A leucine on one of the target's helices was the landmark of this site: the starting nanobody (VHH) touched its side chain with two loops and hydrogen-bonded to its backbone. The target was a DNA mismatch repair protein from unclassified Caudoviricetes, possibly a single domain of it.

Target sequence: MDIRSKVFETVENAVNNDKRYNEYFIIVRGDGFYYVVGKDAITLRLILDLNSCKDMVSFASDKLDEILSKIIRNGFRVAIIPIK

Starting nanobody: QVQLVESGGGLVQAGGSLRLSCAASGSTSSINVMGWYRQAPGKERELVAAILISLGSTYYADSVKGRFTISRDNAKNTVYLQMNSLKPEDTAVYYCAARLSLSREEYWGQGTQVTVSS

Here is the predicted structure of the unmutated complex.
Amino acid sequence: MDIRSKVFETVENAVNNDKRYNEYFIIVRGDGFYYVVGKDAITLRLILDLNSCKDMVSFASDKLDEILSKIIRNGFRVAIIPIK
Amino acid sequence: QVQLVESGGGLVQAGGSLRLSCAASGSTSSINVMGWYRQAPGKERELVAAILISLGSTYYADSVKGRFTISRDNAKNTVYLQMNSLKPEDTAVYYCAARLSLSREEYWGQGTQVTVSS
């Protein structure tokens, strides 16, 4: 299973198992990278002023603090979950 | 709950212009992204343009860049899609959508038909 499919499945399973995840911007932690998919990815690209509509964003783990602060400043509550 | 009401669709000749409007009502203070999608017969719904309400940054699909402009009314919960230089391939039902900060669900309007004749 490729990384995109693993990340989408991770988010889908989390939301299906606990509906409170519907209230969160979800970041998936992988090995050395973080991932955002779906509508959260589109929102993150808008926050970062990136003119792309790809439904997955990845960033290196050393960028987490910067990116997390921008997400929170734009009014989101964030959940970070490990990739499965 | 959020309600979205679209207007401004219609029939126009190629090269013409239309302006779509989407008025949001209800619990609108938590809306963080609004956008326009379109769906032509036999095709998947595609994102055309989006705007982040907090910062005003925008996105456009490559097929509409330079021709379409998404904007918002500063005093209202309304977004617009100005569509210039319309082509027959822009023919579709256009849907307004809104995403809230407290929900992963999107809210959708009923859709408005845009038909561009050659």
């Amino acid at each position: 299973m490729d990384i995109r499919s693993k990340v989408f499945e991770t988010v889908e399973n989390a939301v299906n198992n606990d509906k409170r995840y519907n209230e969160y911007f979800i970041i998936v932690r992988g090995d050395g990278f973080y991932y955002v998919v779906g509508k959260d990815a589109i929102t993150l690209r808008l926050i970062l002023d990136l003119n792309s509509c790809k439904d997955m964003v990845s960033f290196a783990s050393d960028k987490l603090d910067e990116i997390l602060s921008k997400i929170i400043r734009n009014g989101f509550r964030v959940a970070i979950i490990p990739i499965k | 709950q959020v309600q979205l009401v679209e207007s401004g669709g219609g029939l126009v000749q190629a090269g013409g212009s239309l302006r779509l409007s989407c008025a949001a009502s209800g619990s609108t203070s938590s809306i963080n992204v609004m956008g326009w999608y379109r769906q032509a017969p036999g095709k998947e719904r595609e994102l055309v343009a989006a705007i982040l309400i907090s910062l005003g940054s925008t996105y456009y699909a490559d097929s509409v860049k330079g021709r379409f402009t998404i904007s918002r009314d500063n005093a209202k919960n309304t977004v617009y899609l100005q569509m210039n230089s319309l082509k027959p391939e822009d023919t579709a039902v256009y849907y307004c959508a809104a995403r809230l900060s407290l929900s992963r669900e999107e809210y959708w309007g009923q859709g408005t038909q845009v038909t561009v004749s050659s």

Every structure and every effect on binding described here was computed, not measured. Residues were numbered sequentially along each chain, without an antibody scheme. Each variant was built from and compared with the current lead, initially the starting nanobody.

E105L, in CDR3, was predicted to be harmless but brought no gain. Neither glutamate nor leucine kept steady contact with the target, so losing the charge apparently mattered little. The current lead was unchanged.

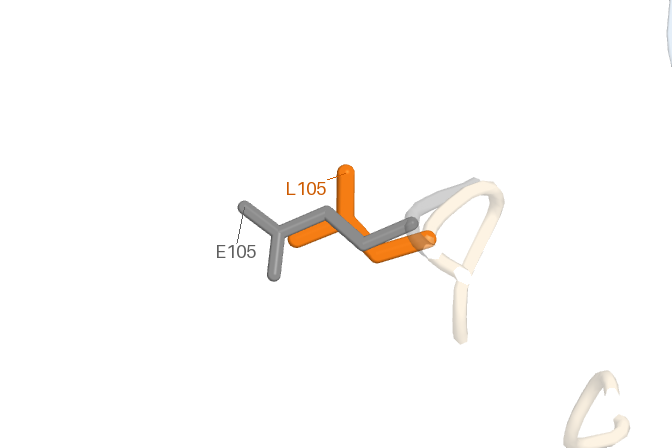
E105L, with the old side chain gray and the new one orange; target residues, blue in these close-ups, were too distant to be drawn. Each close-up shows one of several predicted models, with close polar atoms joined by dashes; some don't hold up in repeat predictions, and the text doesn't count them.

The predicted effect of V33Y, in CDR1, was negative. Val33 had rested against the landmark, the target's Leu46, and with tyrosine the complex could not be modelled reliably. A large aromatic ring may have overfilled a space that suited a small aliphatic group.

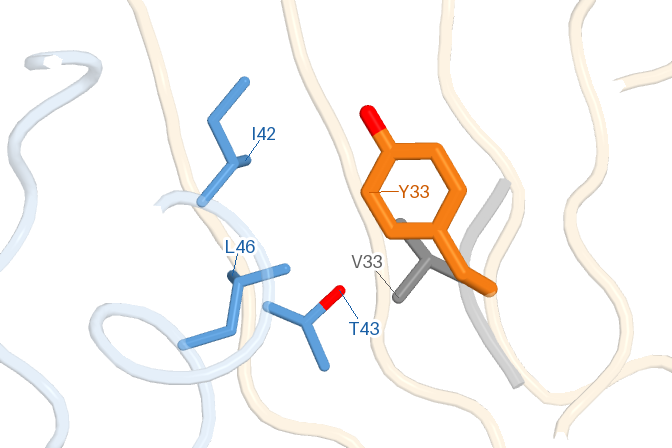
V33Y with the target's Ile42, Thr43 and Leu46.

S101G/R104K, both in CDR3, came out behind in the prediction. Ser101 had only grazed the target's Gly75 and Phe76, whereas Arg104 had lain against Asn22 and Ile26, with a backbone hydrogen bond to Asn22 and a salt bridge to Asp40. The variant had no dependable binding geometry. Lysine lacks arginine's flat guanidinium group and glycine loosens a loop, so either could have been responsible.

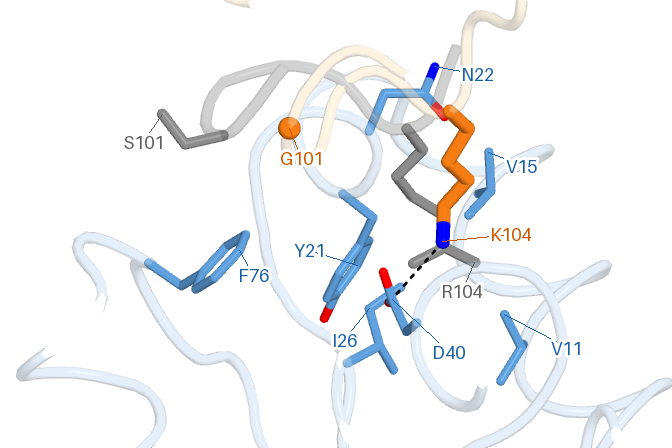
S101G/R104K with the target's Val11, Val15, Tyr21, Asn22, Ile26, Asp40 and Phe76.

S57D, in CDR2, was predicted to be severely damaging. Ser57 had hydrogen-bonded to the backbone of the target's Leu46, and the variant's placement was uncertain. A charged aspartate cannot donate a hydrogen bond as serine does, and the target's nearby Asp49 may have repelled it.

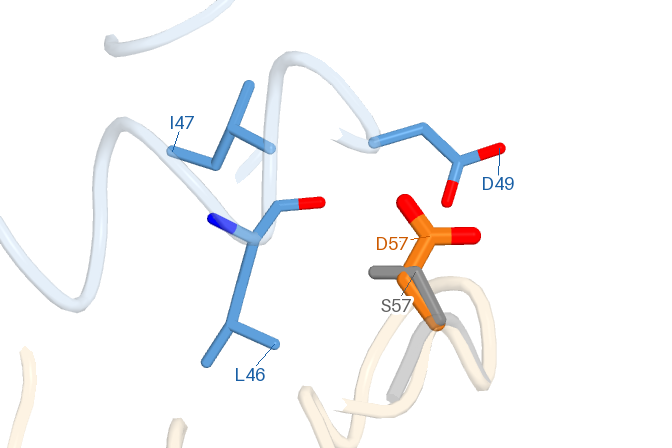
S57D, laid onto the earlier design's pose, with the target's Leu46, Ile47 and Asp49.

S54H, also in CDR2, was inferior by the score. The serine had hydrogen-bonded to the target's Asn74. Histidine can form such bonds too, but its ring may have been too bulky here; no trustworthy model emerged to settle the matter.

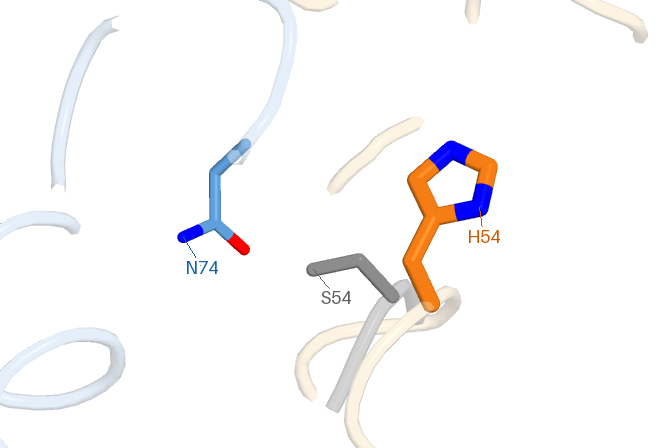
S54H with the target's Asn74.

For L102W/R104I, in CDR3, the predicted effect was strongly negative. Leu102 had merely brushed the target's Asn22, Glu23 and Arg77, and the variant could not be positioned with confidence. Isoleucine could not have kept Arg104's salt bridge to the target's Asp40, although the added bulk of tryptophan may also have interfered.

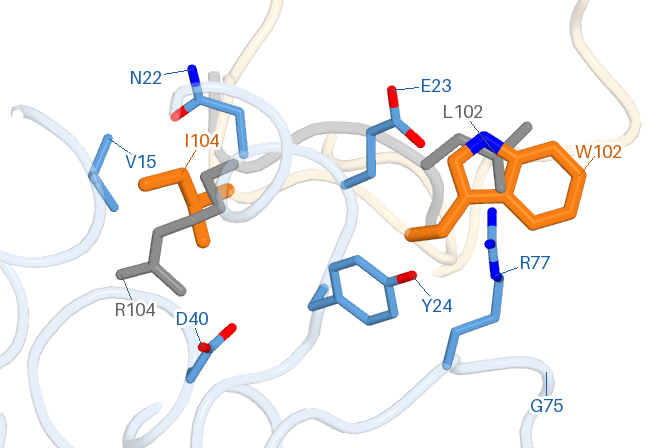
L102W/R104I with the target's Val15, Asn22, Glu23, Tyr24, Asp40, Gly75 and Arg77.

Y59W/R99I was predicted to be harmful. Tyr59, in CDR2, had leaned on the target's Ser52 and Cys53. Arg99, in CDR3, had formed a salt bridge with Asp40 and hydrogen bonds to Thr43 and the backbone of Lys39, none of which an isoleucine side chain could supply. With both changed and the resulting model unreliable, the blame could not be divided.

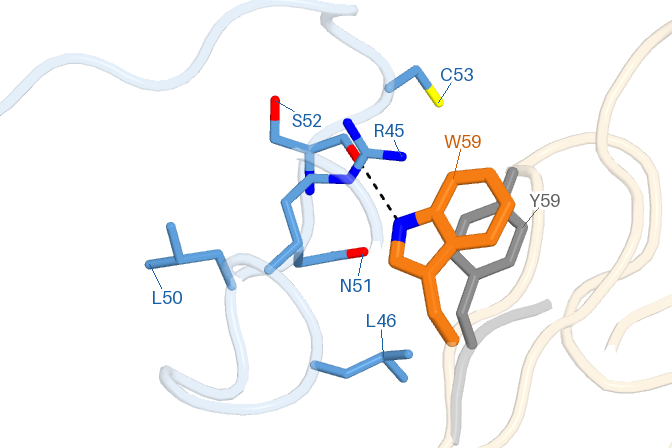
Y59W with the target's Arg45, Leu46, Leu50, Asn51, Ser52 and Cys53.

Y59G/E105L came out far ahead in the prediction and became the current lead. Gly59 only skimmed the target's Leu46 and the loop from Asn51 to Cys53, but the nanobody's framework Lys65 now touched Asn51 and hydrogen-bonded to its backbone. Leu105 still made no steady contact, and E105L alone had been neutral, which pointed to Y59G. Removing the ring probably let the nanobody settle better against this loop.

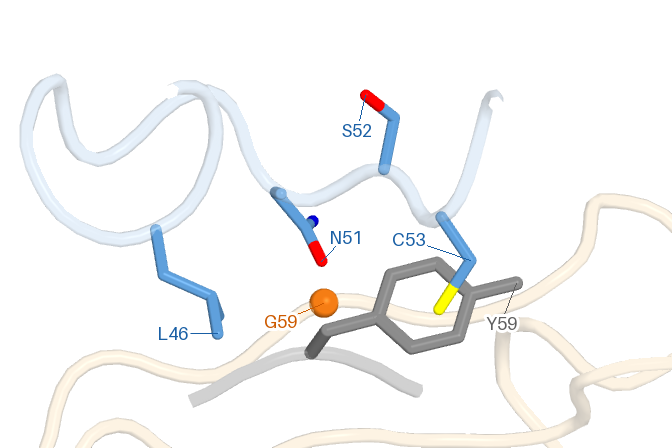
Y59G with the target's Leu46, Asn51, Ser52 and Cys53.

L102F was predicted to be tolerated, with no real change, and was not adopted. Leucine had lightly touched the target's Asn22, Glu23 and Gly75, and phenylalanine stayed just as loosely beside Asn22 and Glu23.

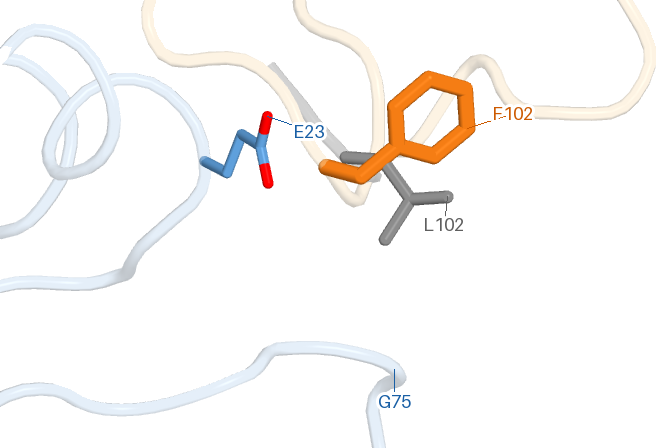
L102F with the target's Glu23 and Gly75.

S101N/E106Y, in CDR3, fell behind the current lead in the prediction. Position 101 remained at the fringe, near the target's Gly75. Tyr106 kept the glutamate's contact with the target's Lys39 but could not form its salt bridge. That lost charge pair was a plausible cause, though E106Y was not tested alone.

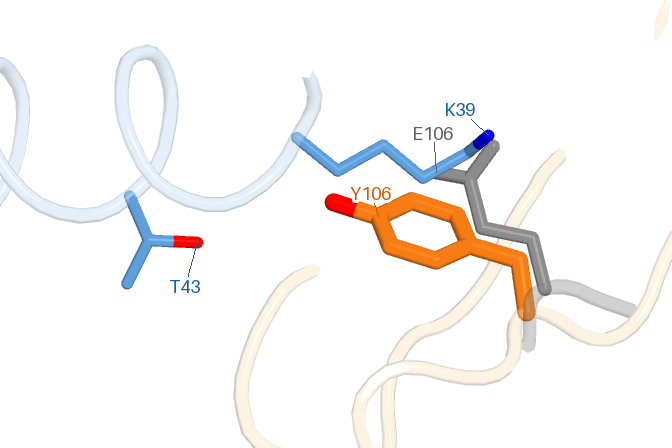
E106Y with the target's Lys39 and Thr43.

G59Y/S101N was markedly inferior by the score. The restored tyrosine met the target's Cys53, but the nanobody's Lys65 lost its hold on Asn51, and its Val33 lost contact with Thr43. Asn101 grazed the target's Gly75 and Phe76 just as serine had. The pattern supported the idea that a ring at position 59 obstructed a better fit.

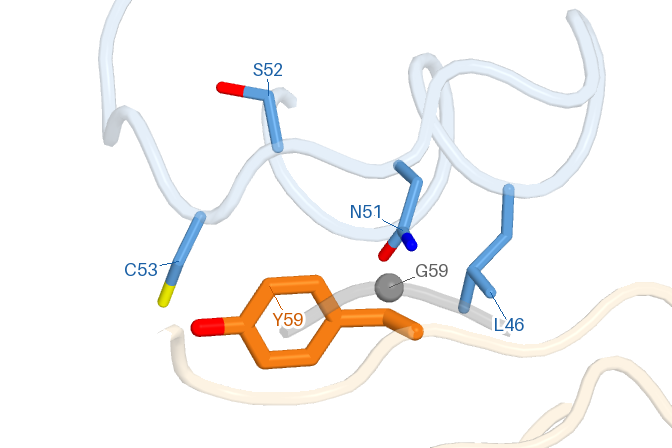
G59Y with the target's Leu46, Asn51, Ser52 and Cys53.

L52N/L102F was predicted to be advantageous and became the current lead. In CDR2, Leu52 had touched the target's Leu46 and Ile47; asparagine kept the Leu46 contact and added a hydrogen bond to Asn74. The nanobody's Asn32 also gained a bond to Asn74 while Ser54 lost its own, and Lys65 sat less snugly against the target's Asn51. Phe102 now lay against the target's Gly75, and Arg99 reached Phe76. Since L102F alone had been neutral, the polar network around Asn52 was the likelier source of the gain, though the substitutions may have cooperated.

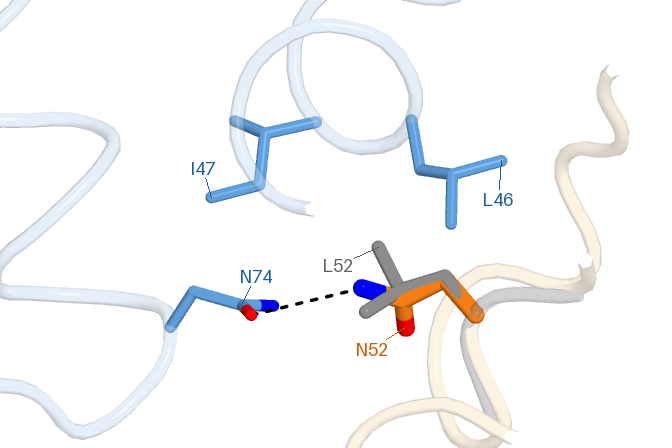
L52N with the target's Leu46, Ile47 and Asn74.

S57Y/G59A, in CDR2, had a negative predicted effect. Tyr57 lay against the target's Leu46 and Asp49 but gave up serine's hydrogen bond to the Leu46 backbone. Ala59 met the target's Asn51 and Ser52 more firmly than glycine had, and the nanobody's Tyr60 gained a backbone bond to Asn51, while its Asn52 slipped off Leu46. The added contacts apparently did not repay these losses.

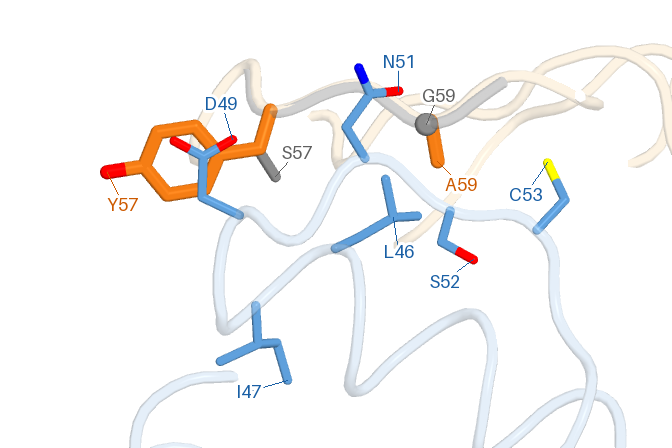
S57Y/G59A with the target's Leu46, Ile47, Asp49, Asn51, Ser52 and Cys53.

S57F/T58Y, again in CDR2, was predicted to be damaging. Phe57 covered the target's Leu46 and Asp49, and Tyr58 pressed on Asn51, which threonine had scarcely reached. Once more the bond to the Leu46 backbone disappeared. Every replacement of Ser57 had fared poorly, suggesting that its small hydroxyl was worth more than extra surface.

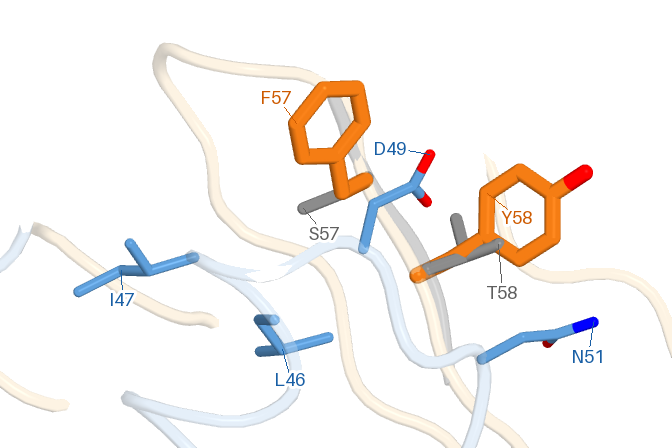
S57F/T58Y with the target's Leu46, Ile47, Asp49 and Asn51.

T58I/R99L came out far behind in the prediction. Ile58 was as peripheral as threonine. Leu99 touched the target's Lys39 but lacked arginine's bonds to the Lys39 backbone, Asp40 and Thr43, and its contact with Phe76. The nanobody's Asn32 and Tyr37 also lost hydrogen bonds to the target's Asn74 and Lys39, respectively. New contacts from Ser57, Ser103 and Arg104 did not compensate, and losing Arg99 seemed the likelier cause.

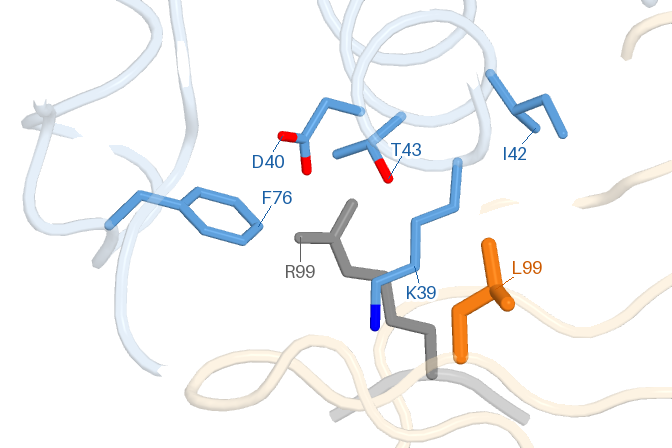
R99L with the target's Lys39, Asp40, Ile42, Thr43 and Phe76.

R99K was predicted to be harmful. Lysine kept the positive charge, yet it only rested against the target's Lys39, without arginine's salt bridge or hydrogen bonds. The nanobody's Asn32 and Asn52 both let go of the target's Asn74, although Lys65 regained close contact with Asn51. Charge alone was evidently insufficient; the position probably needed the reach and multiple donors of a guanidinium group.

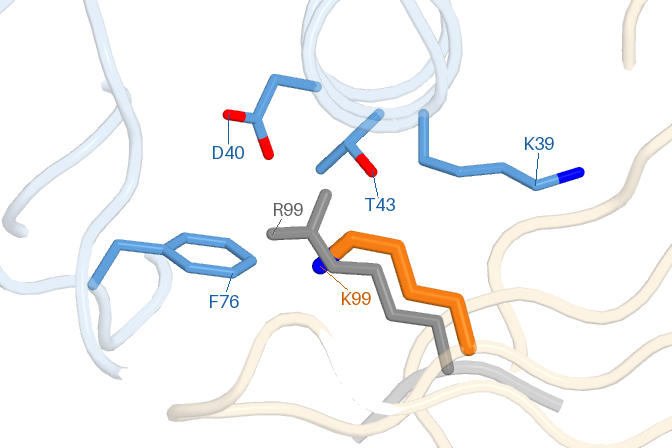
R99K with the target's Lys39, Asp40, Thr43 and Phe76.

By the score, G59D was greatly inferior. Where glycine had made only glancing contacts, aspartate formed a salt bridge with the target's Arg45. The nanobody's Ser57 gained contact with Leu46, but its Asn32 lost a hydrogen bond to Asn74. These changes hardly explained so large a drop. The spot may have had little room for any side chain, even one with a charged partner.

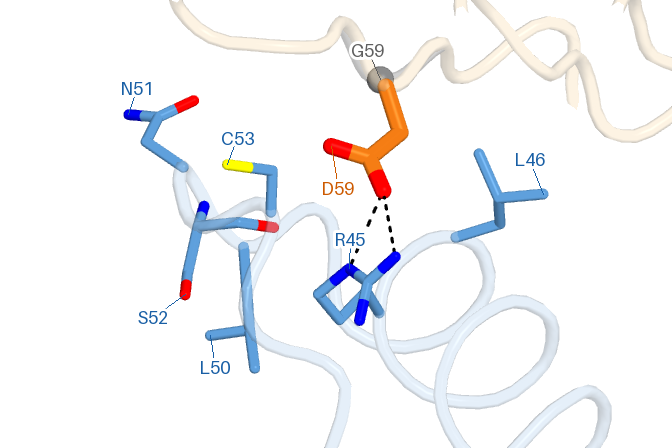
G59D with the target's Arg45, Leu46, Leu50, Asn51, Ser52 and Cys53.

S101N on its own was predicted to be helpful and became the current lead. Like serine, asparagine only brushed the target's Asn74, Gly75 and Phe76. The differences lay elsewhere: the nanobody's Arg104 gained contact with Val15 and a hydrogen bond to the Tyr24 backbone, while Tyr37 lost its bond to Lys39. The benefit was perhaps indirect, through the shape of CDR3. It also suggested that the earlier losses involving S101N came from its partners, E106Y and G59Y, although those variants were built on a different lead.

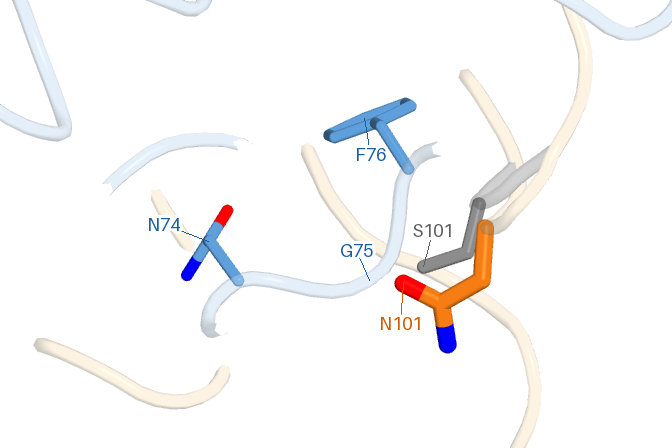
S101N with the target's Asn74, Gly75 and Phe76.

The best design overall carried L52N/Y59G/S101N/L102F/E105L. It came out far ahead of the starting nanobody in the prediction, with a confidently modelled interface.

Final nanobody: QVQLVESGGGLVQAGGSLRLSCAASGSTSSINVMGWYRQAPGKERELVAAINISLGSTGYADSVKGRFTISRDNAKNTVYLQMNSLKPEDTAVYYCAARLNFSRLEYWGQGTQVTVSS

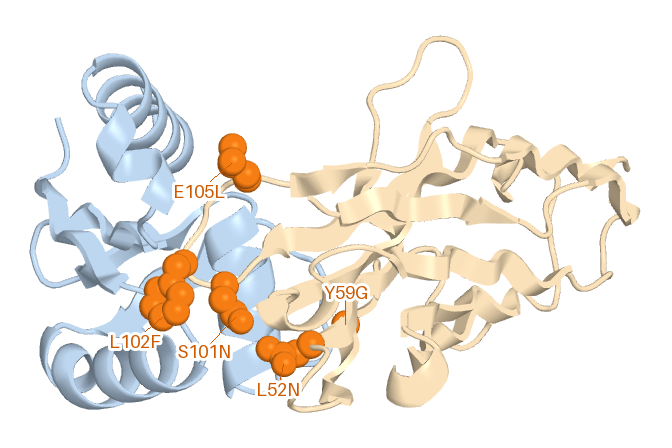
The final complex, with the target pale blue, the nanobody pale orange and the side chains that differ from the start as orange spheres.

For this target, the predictions favored a charged CDR3. Arg99 engaged the target's Lys39, Asp40 and Thr43, Arg104 paired with Asp40 while lying along Val15, Asn22, Tyr24 and Ile26, and Glu106 paired with Lys39. Variants with lysine or an aliphatic residue in place of either arginine all lost ground, as did the one without the glutamate, though only R99K was tested singly.

Around the target's Leu46 and Asn74, the predictions favored compact side chains: valine at nanobody position 33, serines at 54 and 57, and asparagines at 32 and 52 to hydrogen-bond with Asn74. Glycine was preferred at 59, where it seemed to let Lys65 reach the target's Asn51. Asparagine suited 101, phenylalanine at 102 lay along the target's Gly75 to Arg77, and 105 appeared indifferent. The choices to avoid were bulky rings at 33, 54, 57 or 59, acids at 57 or 59, and trading well-placed hydrogen bonds for more hydrophobic contact.